# Mutating a minibinder against a cyanobacterial FMN reductase

The target, an NADPH-dependent FMN reductase from Cyanophyceae (possibly one domain): MEKSSQKKLSIPLLLGSCRIGSESLKVAEFILENLAANNQIATELIDLGKYNLPMLEQRLQDNSNLPFNLLQFCSKLGQADGILIVTPEYKNGYPGVLKNALDYLEPQALKYKSIGICTVSSGSFGGLDCLAQLRLVCLALGGLPIPDKLPIANVNDLFDEKGNLCDSKFTTRLESFINELVWYTEALVNQKQLSN

The starting binder, 92 residues long: GVKVSIRGSFIDLLIGDKKITVFAMRKKNPPSVAILKIVNAPVSKEEAREAAEALKEVLKEKGLTLVQAYPEHEEDLGVLEEFIEVFKEEDQ

Here is the predicted structure of the unmutated complex.
């Protein structure tokens, strides 16, 4: 009875890249390992490249059967307590596949969910324009993007050829970021429990 | 009895201290629901049937029908079968 069966926080990692072998995937895999190592977190990778969500169009929601993968995607995000999004910056924004996936969500689908955003860039600015735009989308879905950010500049220099991290400071930055995401996620979960 | 609670696209079906949560996406033409079943705790066939009856009544009151149902996990198949059976019994 007093055994800790305290439910872990559900914080999936949403990867907004569709490129095989991309630096964003390497970043996502490293982050996923760190999330999974945290005993407060239940996590999984939601790789949009593997979901093959159709392009959103009115006909899909009105007349045809909804594909299982779409229901699974929407339900996984809907069940999450928090979400960590990893996305490359494309033309100062985020990839179209990510926007398409988020556009399937109902209004307020992210209500009371904390959202951490990691932006990935080969350039020196780390995807800050992408971050700003994605925060607005999260807000439109009722989500709470946390104030902390994880911009990754010069991503081609982050991992060696074997996939090992070249910059030990990144681990410290990531740990701090995850701790903040957990803090906000736990606060929202606790508040929801009190409101019920 | 089964208490029904709606949270956006999620419908909680409370059976004593157990809960079945279904994720539902609505379709407009015709008005209907596609469901992905989520089970938060193991339930018996009898409990699954009671939950499905409660869900059917709620959907009926809203003018909605069930058009798709998917299991989330393999262990959900038995619960899903009860849902399908209940929704077939009084085709309205």
């Amino acid at each position: 009875m007093e055994k800790s069966s305290q439910k872990k926080l559900s914080i999936p990692l949403l990867l907004g890249s569709c490129r095989i072998g991309s630096e964003s995937l390497k970043v996502a895999e490293f982050i996923l390992e760190n999330l999974a190592a945290n005993n407060q977190i239940a996590t999984e990778l939601i790789d949009l490249g593997k979901y093959n969500l159709p392009m959103l169009e009115q006909r899909l929601q009105d007349n045809s059967n909804l594909p299982f993968n779409l229901l699974q995607f929407c339900s996984k995000l809907g069940q999450a307590d928090g979400i960590l999004i990893v996305t490359p910056e494309y033309k100062n924004g985020y990839p179209g596949v990510l926007k398409n996936a988020l556009d399937y969500l109902e209004p307020q689908a992210l209500k009371y969910k904390s959202i951490g955003i990691c932006t990935v860039s080969s350039g020196s600015f780390g995807g800050l324009d992408c971050l700003a735009q994605l925060r607005l989308v999260c807000l439109a879905l009722g989500g709470l993007p946390i104030p902390d950010k994880l911009p990754i500049a010069n991503v081609n220099d982050l991992f060696d050829e074997k996939g090992n991290l070249c910059d030990s400071k990144f681990t410290t930055r990531l740990e701090s970021f995850i701790n903040e995401l957990v803090w906000y996620t736990e606060a929202l979960v606790n508040q929801k429990q009190l409101s019920n | 009895g089964v208490k029904v609670s709606i949270r956006g696209s999620f419908i909680d079906l409370l059976i004593g201290d157990k809960k079945i949560t279904v994720f539902a996406m609505r379709k407009k033409n015709p008005p209907s629901v596609a469901i992905l079943k989520i089970v938060n705790a193991p339930v018996s066939k009898e409990e699954a049937r009671e939950a499905a009856e409660a869900l059917k009544e709620v959907l009926k009151e809203k003018g909605l029908t069930l058009v798709q149902a998917y299991p989330e996990h393999e262990e959900d198949l038995g619960v899903l079968e009860e849902f399908i059976e209940v929704f077939k019994e009084e085709d309205q």

The site runs from the target's S64–P67 loop into a helical stretch that includes F68, L71, C74, S75, G78 and Q79. The binder meets this largely nonpolar patch with side chains from its strands. Nothing here is measured: structures and effects on binding all come from a model. Each round mutates the best design so far, the incumbent.

## Round 1: E82Q

What does removing a charge from the binder's second helix do?

Prediction: The variant is far inferior by the score, with no reliable binding pose. E82 has no steady target contact, so the interface does not explain this.

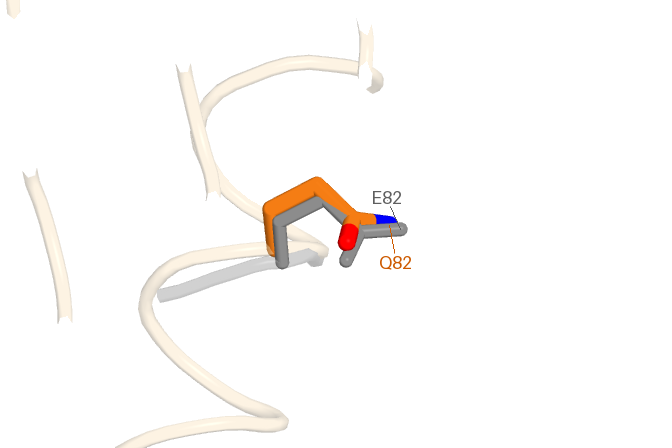
E82Q with no target residue nearby; close-ups show old side chains in gray, new ones in orange and target residues in blue. Here and below, any dashes link polar atoms that lie close in one sampled model; only those that persist from model to model count as bonds in the text.

## Round 2: K27Y, A34E, Y70S

How do these mutations in three binder strands fare?

Prediction: Predicted affinity decreases sharply. In the incumbent, K27 hydrogen-bonds to the backbone of target S64, and A34 grazes target L66 and L71. Y70 hydrogen-bonds to the target's L66 backbone and lies against its F68 and L71. Losing that ring or placing a charge beside the leucines could each be costly.

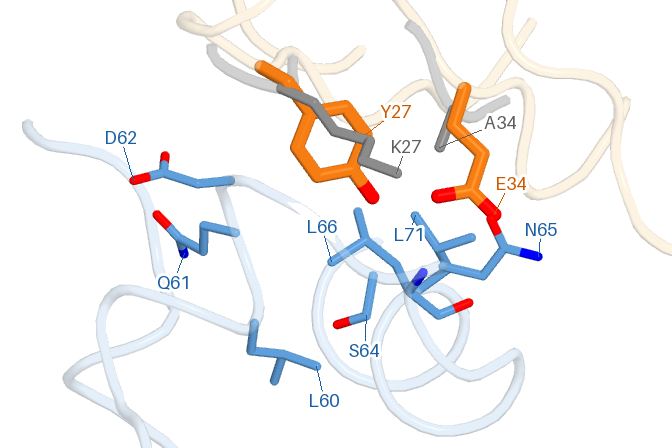
K27Y and A34E near target S64, L66 and L71.

## Round 3: K27L, I38T, Y70V

What if binder positions 27 and 70 turn aliphatic while loop residue 38 turns polar?

Prediction: This is a much poorer predicted binder. I38 has no steady contact to lose, but leucine and valine side chains cannot form hydrogen bonds, and valine lacks tyrosine's reach. The individual effects cannot be separated.

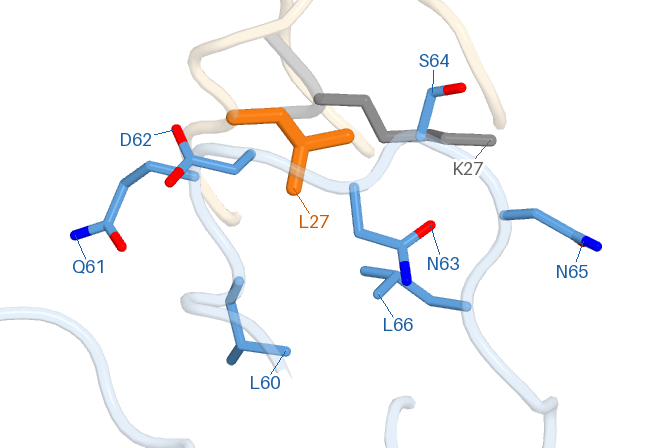
K27L beside target L60 through L66.

## Round 4: E72F

How does an aromatic ring fare in this binder loop?

Prediction: The mutation is predicted to be strongly deleterious. E72 only brushes target Q79, and the variant finds no dependable pose. A bulky nonpolar group may suit this polar edge poorly.

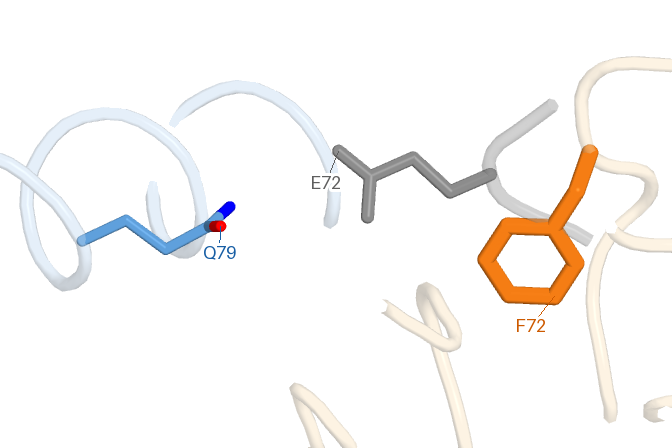
E72F near target Q79.

## Round 5: F10K, M25K, Y70F

What follows from adding two lysines to the binder's strands and removing a hydroxyl?

Prediction: By the score, the variant is far inferior. F10 covers target G78 and Q79, while M25 nestles against target L66, L71 and C74. Burying charges there is probably expensive, and Y70F may forfeit a backbone hydrogen bond, though no single cause is isolated.

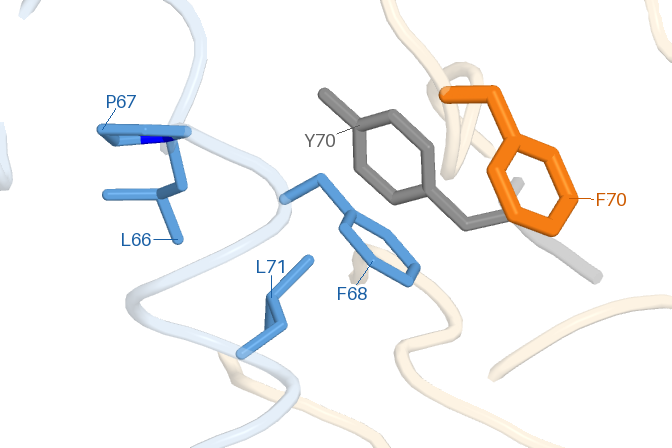
Y70F beside target L66, P67, F68 and L71.

## Round 6: F23Y, N29H, E72N

How does the binder respond to one strand and two loop mutations?

Prediction: A large decrease in predicted affinity follows. F23 rests on target C74 and S75, where an added hydroxyl may not fit. N29 and E72 merely skim target D62 and Q79, but either mutation could contribute.

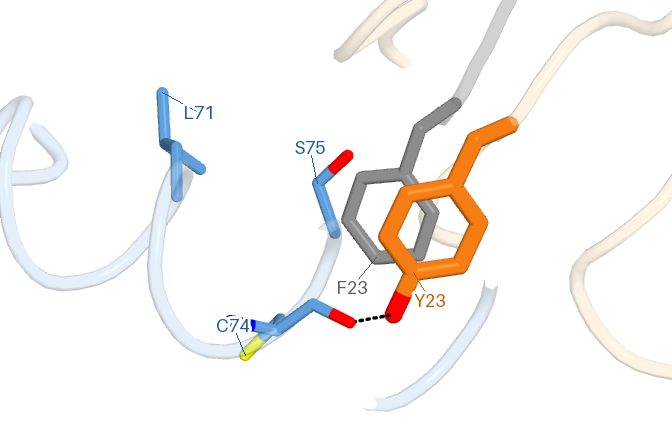
F23Y beside target L71, C74 and S75.

## Round 7: V39P, A41Q, K62L

What do two loop mutations and one in the binder's first helix do?

Prediction: The variant is a much better predicted binder and becomes the incumbent. None of the three positions holds a steady target contact, before or after. Elsewhere, binder K28 now meets target Q61, and binder A34 settles against target L66. The effect may be indirect, perhaps through proline stiffening the loop, but no one mutation can be credited.

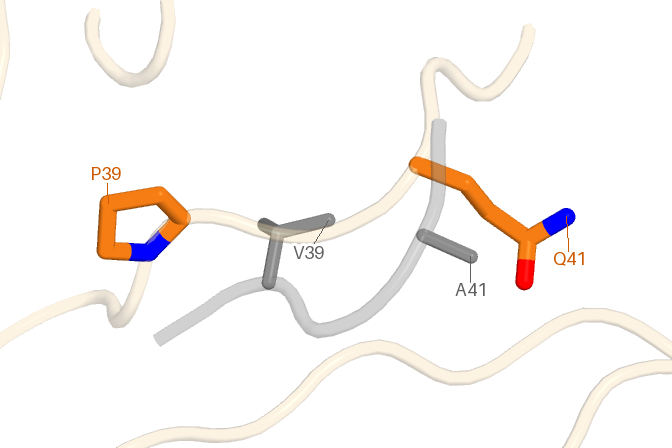
V39P and A41Q, with no target residue close enough to draw.

## Round 8: F23H

What happens with histidine in the binder's third strand?

Prediction: Predicted affinity decreases greatly. The incumbent's F23 spans target L71, C74 and S75, whereas the variant has no reliable pose. Histidine's smaller, polar ring probably covers this patch less well.

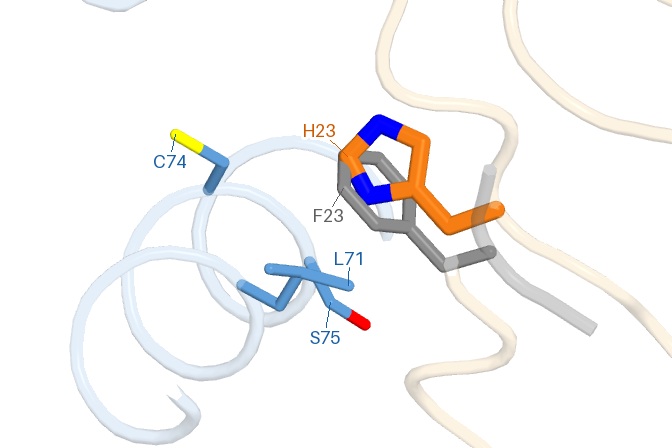
F23H beside target L71, C74 and S75.

## Round 9: K27N, L36N, Y70W

How do two asparagines and a tryptophan fare in the binder's strands?

Prediction: Together they are predicted to be highly deleterious. Asparagine may be too short to reach target S64 as K27 does, and too polar to replace L36 against target F68 and L71. Tryptophan may disrupt Y70's hydrogen bonds, which now reach the backbones of both target L66 and F68.

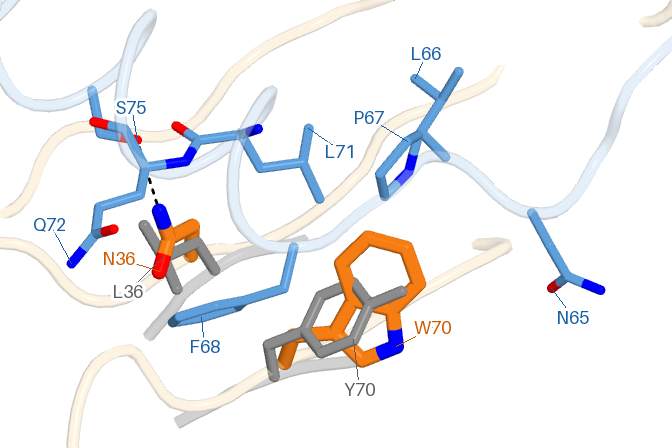
Y70W and L36N near target L66, F68, L71 and Q72.

## Round 10: F10N, F23N, P71M

What if two binder phenylalanines become asparagine and a proline becomes methionine?

Prediction: The result is a far poorer predicted binder. F10 and F23 jointly cover target L71, C74, S75, G78 and Q79, and small amides plausibly leave that surface exposed. P71 scarcely reaches target F68, and methionine's own effect is unknown.

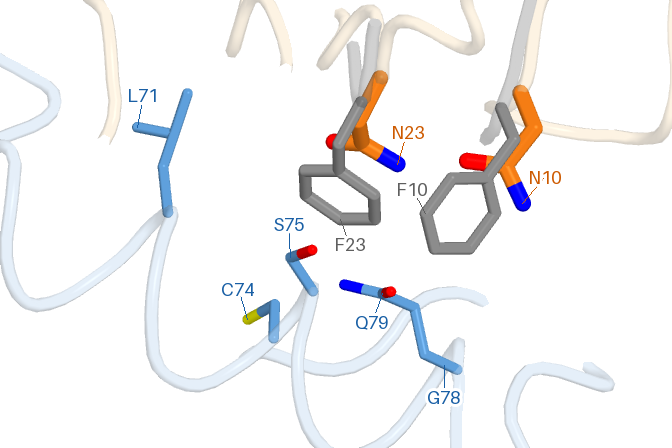
F23N and F10N facing target L71, C74, S75, G78 and Q79.

## Round 11: Y70E

What does glutamate do in the binder's fifth strand?

Prediction: It is far inferior by the score. Y70 combines backbone hydrogen bonds with packing against target P67, F68 and L71. Glutamate lacks the ring and, when charged, cannot donate a hydrogen bond. This lone mutation suggests that losing Y70 also matters in the earlier combinations.

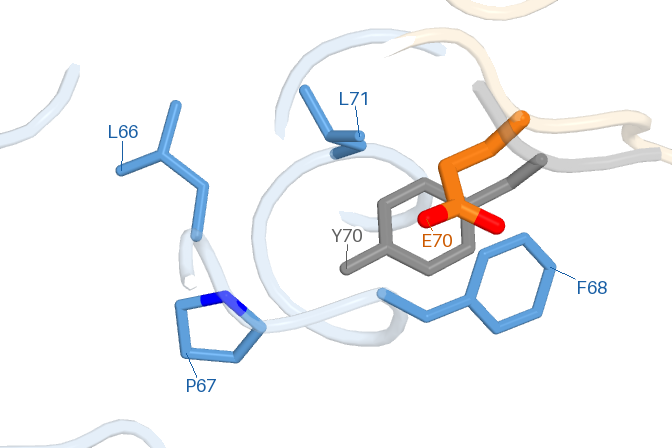
Y70E beside target L66, P67, F68 and L71.

## Round 12: F10Y

How does one extra hydroxyl on the binder's second strand fare?

Prediction: Predicted affinity decreases steeply. F10 lies over target S75, G78 and Q79. Glycine lets a ring approach the helix closely, perhaps leaving no room or partner for a polar group.

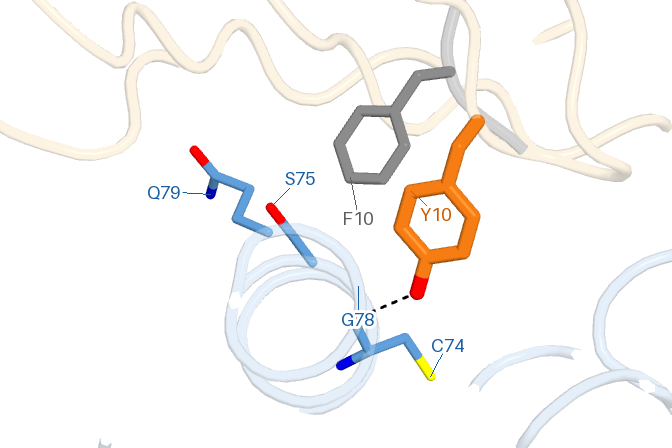
F10Y beside target C74, S75, G78 and Q79.

## Round 13: K28P, N29H, I38V

What comes of these three mutations in the binder's loops?

Prediction: The combination is predicted to be very deleterious. In the incumbent, K28 leans on target Q61, N29 grazes target Q61 and D62, and I38 now reaches target Q79. Proline may distort its loop and valine may fall short, but the cause is unresolved.

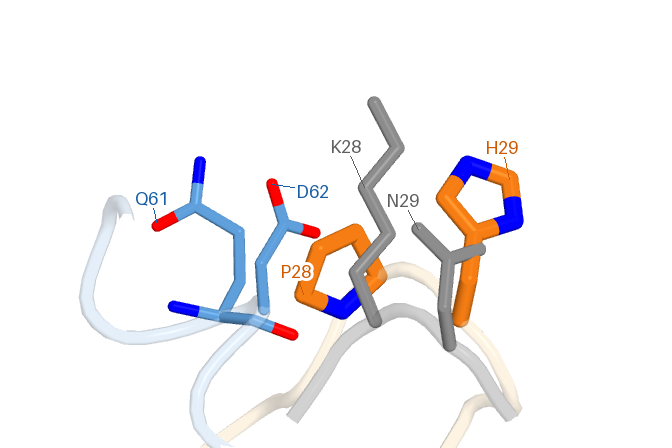
K28P and N29H near target Q61 and D62.

## Round 14: L36Q

What does glutamine do in the binder's fourth strand?

Prediction: It makes a much poorer predicted binder. L36 sits against target F68 and L71, whose side chains offer an amide no hydrogen bonds. That mismatch could also apply to the earlier L36N.

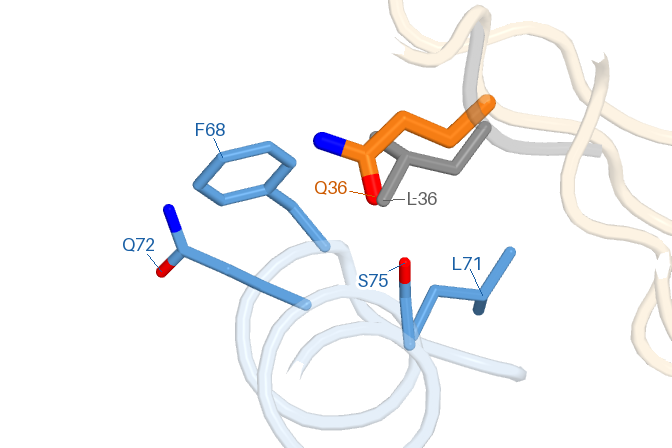
L36Q beside target F68, L71, Q72 and S75.

## Round 15: P71A

How does alanine fare in place of proline in the binder's fifth strand?

Prediction: The variant is superior by the score and becomes the incumbent. Either residue only grazes target F68, and binder K28 loses its contact with target Q61, so the contacts do not explain the gain. Alanine may let the strand relax beside Y70.

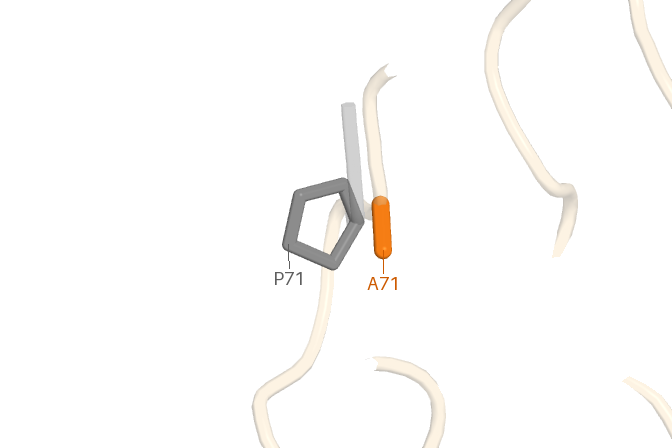
P71A, with no target residue close enough to draw.

## What the target wants

The best design carries V39P, A41Q, K62L and P71A. It is a far better predicted binder than the start, with a confidently modelled interface.

Final sequence: GVKVSIRGSFIDLLIGDKKITVFAMRKKNPPSVAILKIPNQPVSKEEAREAAEALKEVLKELGLTLVQAYAEHEEDLGVLEEFIEVFKEEDQ

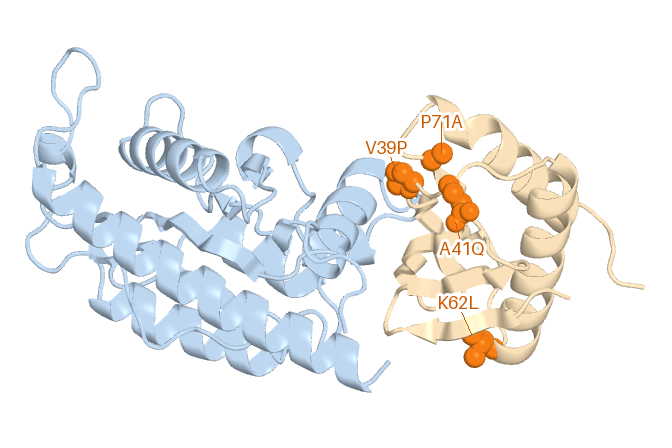
The final complex, with the target pale blue, the binder pale orange and mutated side chains as orange spheres.

The predictions favor nonpolar binder side chains along the target helix: F10 over G78, F23 over C74 and S75, and L36 against F68 and L71. Binder M25 and A34 add cover for target L66 and L71, and binder I38 meets target Q79.

At the target's loop, they favor keeping hydrogen-bonding partners: binder K27 for the S64 backbone, and binder Q68 and Y70 for the L66 backbone, with Y70's ring also packing. Evidence for K27 and M25 comes only from combined mutations, and Q68 is untested. Binder E72 finishes with a hydrogen bond to target Q72 and a salt bridge to target K76, consistent with keeping an acid there.

The predictions disfavor added polarity at binder positions 10, 23 and 36, glutamate at 70, phenylalanine at 72 and, for unclear reasons, E82Q. The predicted gains come from leaving the main contact residues intact and mutating positions with little or no target contact.